# Tuning a minibinder against a DUF2507 protein

The target is a DUF2507 domain-containing protein from Lentilactobacillus.

Target sequence: MDNEAYTTIINDPHMADLLGQELIRDDLLPSILGSDNHDISYWAGKHLARNHRLATYDDLIAFFDQFKLGKLNLLKKSGQQLNWELSGPIVKNRLDLFDDPDFYLETGFIAQSCQYILNQVAEAEITKTNPAKGIVLISTYLGKDKPVDDQESDKMFTIAHSDTDQSEDLDSDH

Starting binder sequence: MSREELKERLKERAEELLEEAERDREREARVMGERFGRDSPRYERFMRRVERAIRFFEAIIEALDEA

Predicted structure:
Amino acid sequence: MDNEAYTTIINDPHMADLLGQELIRDDLLPSILGSDNHDISYWAGKHLARNHRLATYDDLIAFFDQFKLGKLNLLKKSGQQLNWELSGPIVKNRLDLFDDPDFYLETGFIAQSCQYILNQVAEAEITKTNPAKGIVLISTYLGKDKPVDDQESDKMFTIAHSDTDQSEDLDSDH
Amino acid sequence: MSREELKERLKERAEELLEEAERDREREARVMGERFGRDSPRYERFMRRVERAIRFFEAIIEALDEA
Repeated sequence: MDNEAYTTIINDPHMADLLGQELIRDDLLPSILGSDNHDISYWAGKHLARNHRLATYDDLIAFFDQFKLGKLNLLKKSGQQLNWELSGPIVKNRLDLFDDPDFYLETGFIAQSCQYILNQVAEAEITKTNPAKGIVLISTYLGKDKPVDDQESDKMFTIAHSDTDQSEDLDSDH
Repeated sequence: MSREELKERLKERAEELLEEAERDREREARVMGERFGRDSPRYERFMRRVERAIRFFEAIIEALDEA
């Protein structure tokens, strides 16, 4: 990680706590995977989702928020395709600070998560990257068939929703 | 752990990941083949990405067999 990227990260309130994550995601992994980084990362994203199976779109959105992957928004859904927007300050900063930041990990994670949620074979791609706006557009394509192997690798992950009402805490010290 | 035991454990893990990637190749071929046609340049790009993951694990296995 060069000193300019380091200095920008430590002085940005959206990024300061993510220095270790960025060291791994945008410095270490590209250096050891080389030109195969994006292709391997897509598979790695699907593998990661197989160990963090999510039940709903809201779970997927919450996962992206809590794990600091970015703000995920479902723009359009049909029987054949979903269109996602990945955005927010984390995405904007990664696009600004690194020459070729990887978003295929996120893309593979979305593909496998959609397959679980919809019970349809799914694959995805990045259709557009807009660095100026800090936006990555991702399309998930749905096949006609049902998945055959998903249950064999399933590890359900119960994501906590930060918007859960804390009504039993109304009498707490806070 | 002996060197041979270590090599066998590493090979078994790489083979498990290779099998996972091979299943993913089959899934990508169906989805992207149906969507874009198996003779399209777009299909070939999608197949290349999963083939890169497969070749990564195959190279690990080959290196272990030669060691």

All structures and outcomes here are computed predictions, untested by experiment.

## Round 1: L17F and R52K

If L17F and R52K are introduced, predicted binding improves. On binder helix 1, F17 keeps leucine's contact with target W43 and also reaches H47. On helix 2, K52 forms salt bridges with target D36 and D39, where arginine bridged only D36. Either gain may outweigh the contacts that binder A21 and D24 lose with target W43. This variant becomes the working design.

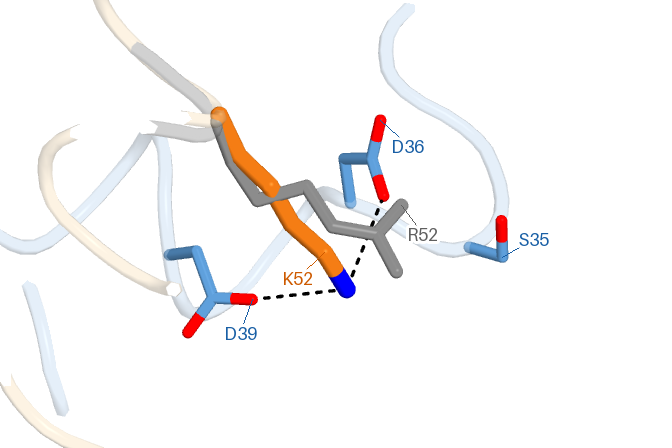
R52K beside target D36 and D39, with the old side chain gray, the new one orange and target residues blue. In every panel, a dashed line is a polar contact in that particular model; the text goes by what most predictions agree on, which may be fewer bonds.

## Round 2: E20V and V31S

According to the prediction, the E20V/V31S variant binds about as well as the working design, which stays unchanged. Binder V20 gives up a hydrogen bond to target H47 and a salt bridge with R50. Binder S31 trades contacts with target E123 and Y141 for a hydrogen bond to D145. Gains may offset losses, or the lost contacts may matter little.

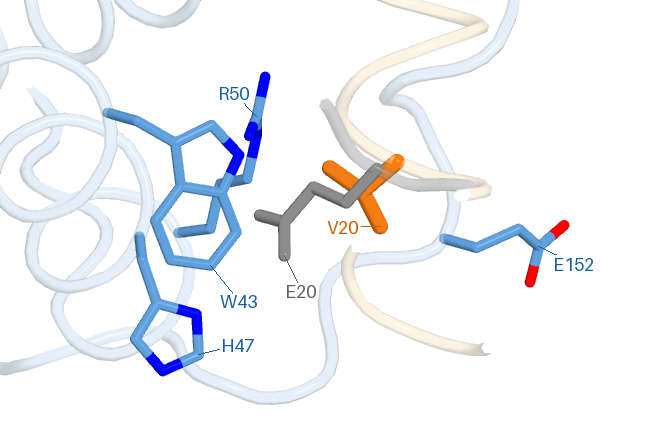
E20V with target W43, H47 and R50.

## Round 3: E20D and R49K

Due to E20D and R49K, the modelled interaction is severely undermined, and both are dropped. The binder cannot be placed reliably, so no new contacts explain this. Both mutations keep the charge but shorten the side chain, perhaps breaking E20's links to target H47 and R50, or R49's to target Y42 and A124.

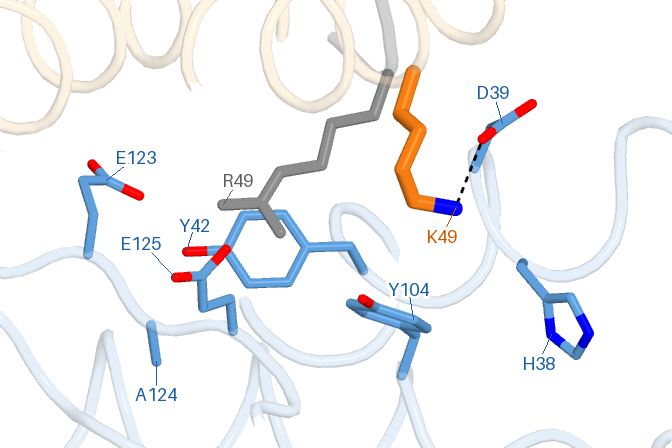
R49K with target D39, Y42 and A124.

## Round 4: D24N

If D24N is introduced, predicted binding falls sharply. Binder D24 forms salt bridges with target K46 and R50, whereas asparagine offers only a hydrogen bond to R50. The side chains are similar in size, which suggests that negative charge is what counts beside this basic patch. D24 stays.

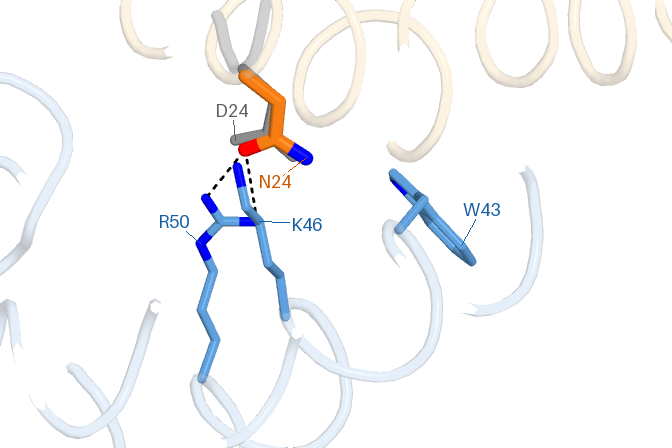
D24N with target W43, K46 and R50.

## Round 5: E28A and R30Q

The E28A/R30Q variant is predicted to bind better than the working design. Binder E28 sits close to another acid, target E123. Alanine removes that likely repulsion while preserving the backbone hydrogen bond. At binder position 30, a salt bridge with target D145 becomes a hydrogen bond. Charge relief is a plausible cause, though neither mutation is tested alone. Both carry forward.

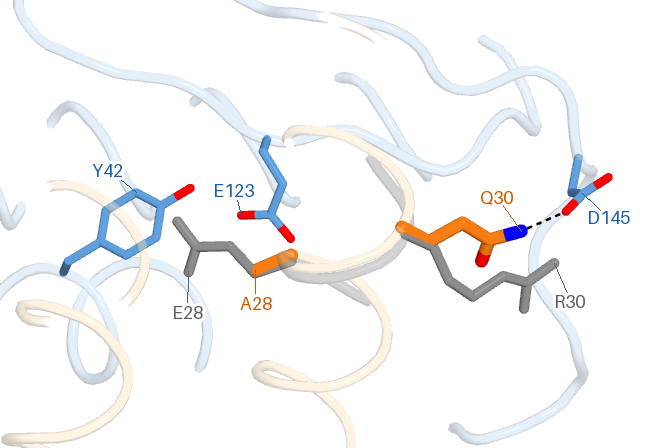
E28A and R30Q with target Y42, E123 and D145.

## Round 6: E20Y and R42Q

With E20Y and R42Q, the computed interaction is greatly weakened. Binder Y20 rests against target R50 without glutamate's salt bridge or hydrogen bonds. Binder Q42 loses arginine's salt bridge with target E125 and hydrogen bond to Y141. Since losing E20 is tolerated in round 2, suspicion falls on R42Q or on tyrosine's bulk. Neither is kept.

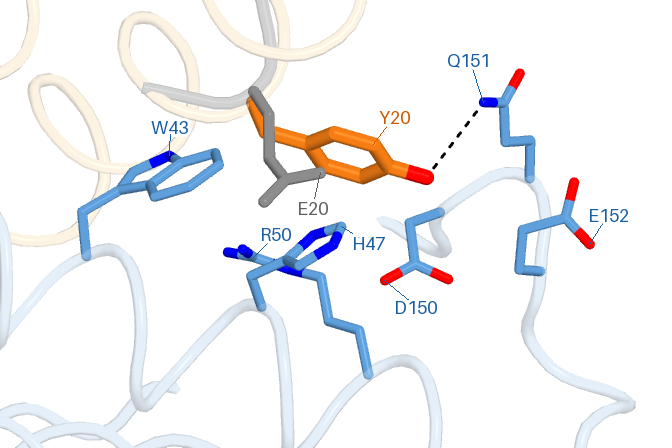
E20Y with target W43, H47 and R50.

## Round 7: R49M

If R49M is introduced, the predicted verdict is improvement. In the working design, R49 bridges to target D39 and hydrogen-bonds to Y104. Methionine gives up those bonds but still touches both residues and adds Y42. A flexible, nonpolar side chain seems to suit these aromatic neighbours. M49 is kept.

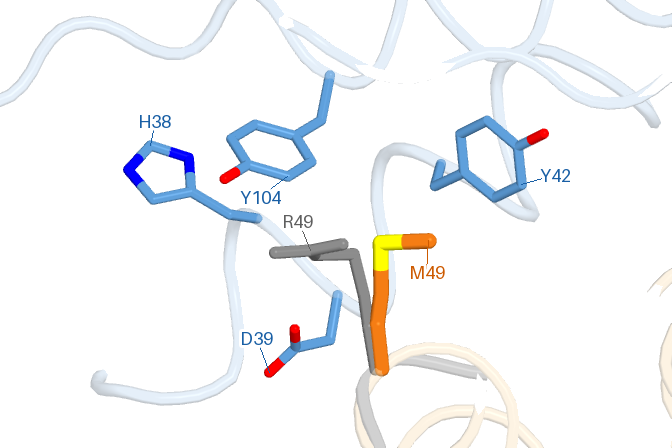
R49M with target D39, Y42 and Y104.

## Round 8: R35W and F56L

According to the prediction, the R35W/F56L variant binds better than the working design, and replaces it. Binder W35 loses arginine's hydrogen bond to target Q81, but lies against Q80, Q81 and Y141 and hydrogen-bonds to the L142 backbone. Binder L56 touches target I40, as phenylalanine did. The broad tryptophan ring may explain the gain, but its share is not isolated.

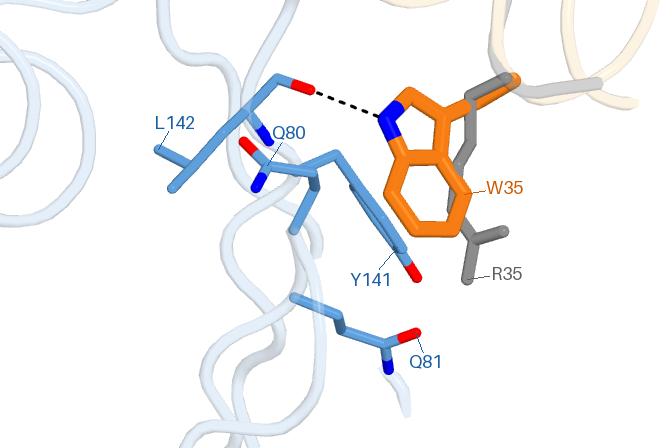
R35W with target Q80, Q81, Y141 and L142.

## Round 9: R27K and V31A

Due to R27K and V31A, the modelled interaction is undermined. Binder K27 gains a salt bridge with target D149, but loses arginine's bridge to E123 and hydrogen bonds to Q112, Q115 and the A122 backbone. Binder A31 only grazes target V121, E123 and G143, and no longer reaches Y141. Either loss could be responsible, and both mutations are discarded.

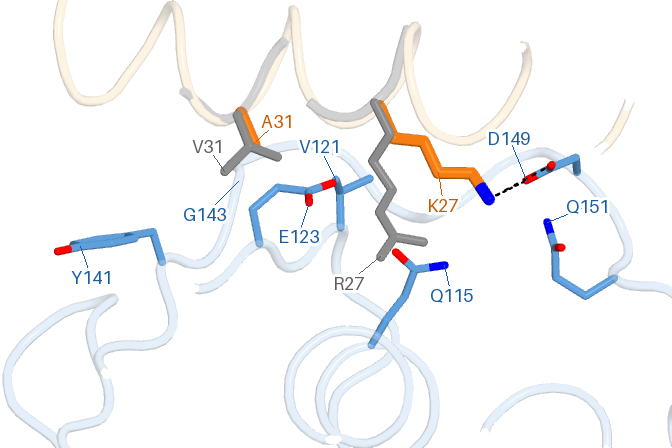
R27K and V31A with target Q115, V121, E123, Y141 and D149.

## Round 10: D24E and F46L

If D24E and F46L are introduced, predicted binding is badly impaired. The longer binder E24 adds a salt bridge with target K46 to the one with R50, but also approaches acidic E123. Binder L46 keeps target Y42 and E123 but loses E125. Repulsion, reduced packing or both may outweigh the extra bridge. The working design stands.

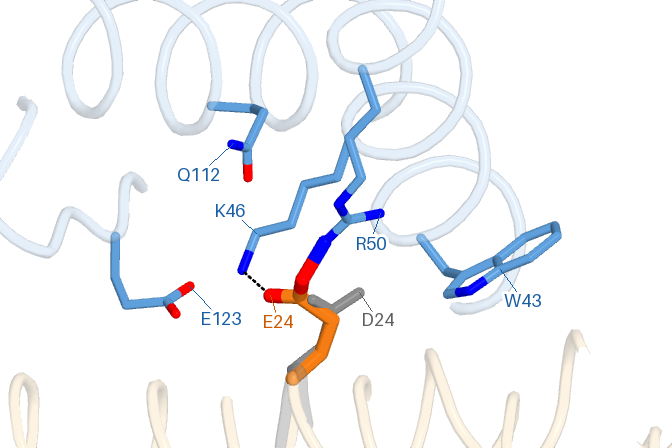
D24E with target K46, R50 and E123.

## Round 11: M49A and A53G

The M49A/A53G variant is predicted to bind far worse than the working design. Binder A49 cannot reach target Y42 or Y104, and binder G53 loses alanine's contact with target W43. Both retreat from aromatic surfaces, and glycine may also destabilize helix 2. Neither carries forward.

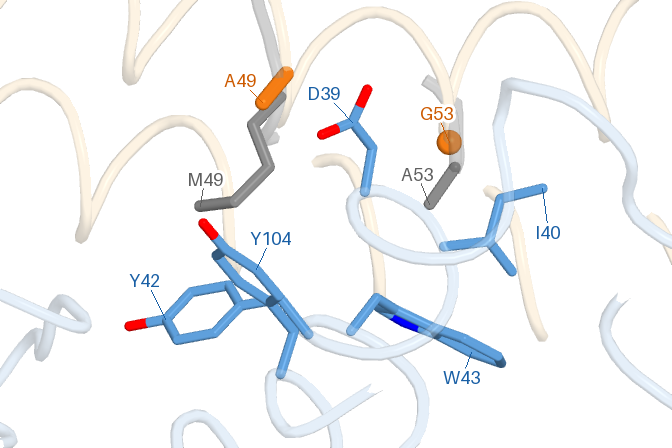
M49A and A53G with target D39, Y42, W43 and Y104.

## Round 12: E20D and L56P

With E20D and L56P, the computed interaction suffers heavily, and both are dropped. Binder D20 loses the bonds to target H47 and R50, while binder P56 has no lasting contact with target I40. Proline lacks the backbone NH used in helical hydrogen bonding, so distortion of helix 2 may add to these losses.

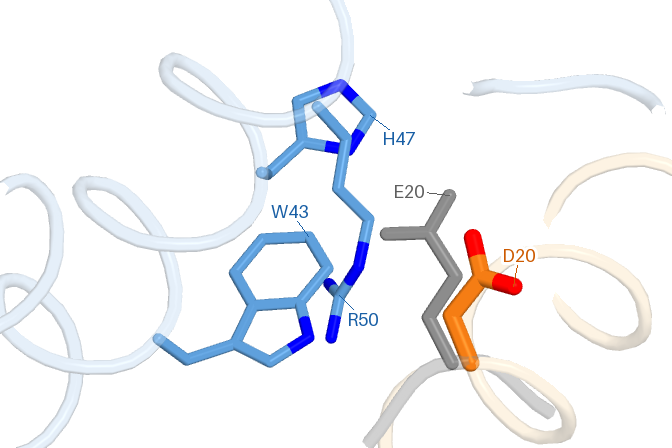
E20D with target W43, H47 and R50.

## Round 13: K52L

If K52L is introduced, predicted binding weakens. Leucine touches target D36 and D39 but cannot reproduce lysine's salt bridges. This acidic patch appears to reward positive charge beyond simple contact, so K52 stays.

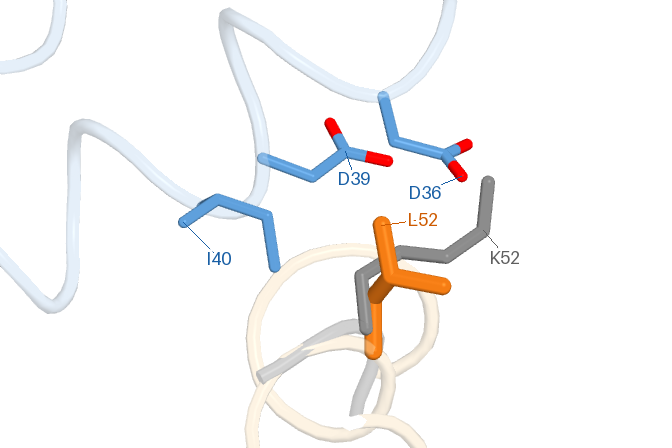
K52L with target D36, D39 and I40.

## Round 14: M32Y and M49N

According to the prediction, the M32Y/M49N variant binds much worse than the working design. Binder Y32 keeps target E123 but loses E125 and Y141. Binder N49 hydrogen-bonds to target D39 but leaves Y42 and Y104, as alanine does in round 11. Lost methionine packing at either site could explain the drop. Both methionines stay.

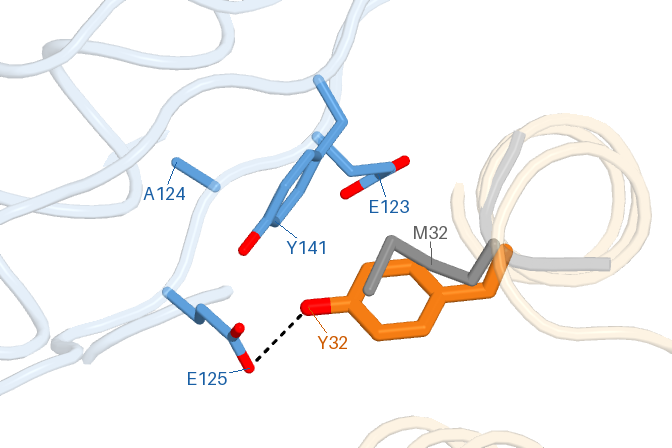
M32Y with target E123, E125 and Y141.

## Round 15: F17K and R27E

With F17K and R27E, the modelled interaction is essentially undisturbed. Binder K17 still lies against target W43 and H47. Binder E27 retains target Q115 and V121, but loses the bonds to Q112, A122 and E123 and brings a like charge near E123. The contacts do not explain why this costs so little. The working design is unchanged.

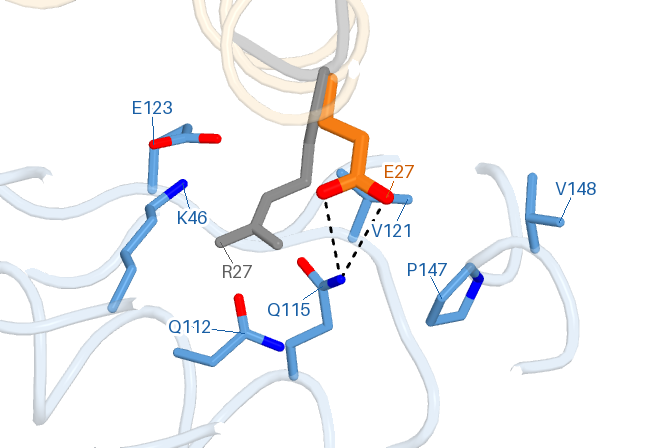
R27E with target K46, Q112, Q115, V121 and E123.

## Round 16: A28M and A53M

If A28M and A53M are introduced, predicted binding drops steeply. Binder M28 gains contact with target Y42, and binder M53 with target I40. However, binder F46 loses target Y42 and E123, and binder R42 loses its hydrogen bond to target Y141. The added bulk may displace existing contacts. Both alanines remain.

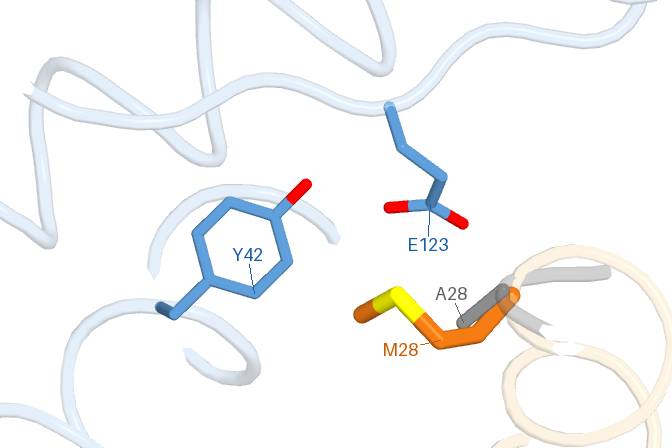
A28M with target Y42 and E123.

## Round 17: F57K

The F57K variant is predicted to bind far worse than the working design. Lysine still touches target W43, but binder L56 loses target I40 and binder V31 loses target G143. A charged chain probably replaces the nonpolar ring poorly and may shift the binder. F57 stays.

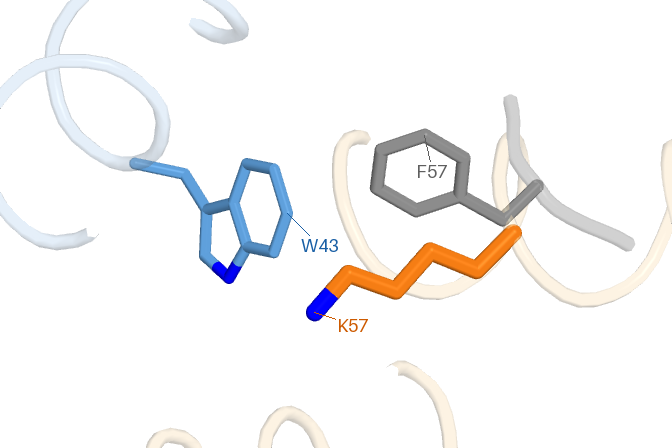
F57K with target W43.

## The resulting design

The best design comes from round 8. It carries L17F, E28A, R30Q, R35W, R49M, R52K and F56L, and is predicted to bind far better than the start, with a confidently modelled interface.

Final binder sequence: MSREELKERLKERAEEFLEEAERDRERAAQVMGEWFGRDSPRYERFMRMVEKAIRLFEAIIEALDEA

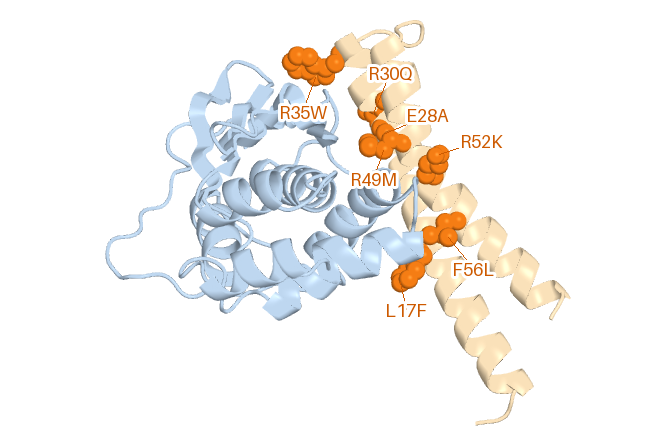
The final complex, with the target pale blue, the binder pale orange and side chains that differ from the start as orange spheres.

## What this target wants from a binder

Single mutations give the clearest guidance. The predictions favor aspartate at binder position 24 beside target R50, and lysine at binder position 52 beside target D36 and D39. They also favor binder M49 against target Y42 and Y104, and binder F57 against target W43.

Paired mutations give more tentative support to nonpolar binder residues V31, M32 and W35 around target Y141, to binder R42 and F46 near target E125, and to small alanines at binder positions 28 and 53. Binder positions 17, 20, 27 and 31 each tolerate a substitution in one pairing, so even a well-connected residue need not be essential.

The predictions argue against neutralizing binder position 24 or 52, or placing lysine at 57. Less directly, they discourage an acid at 28, short side chains at 49, added bulk at 28 and 53 together, and glycine or proline within helix 2.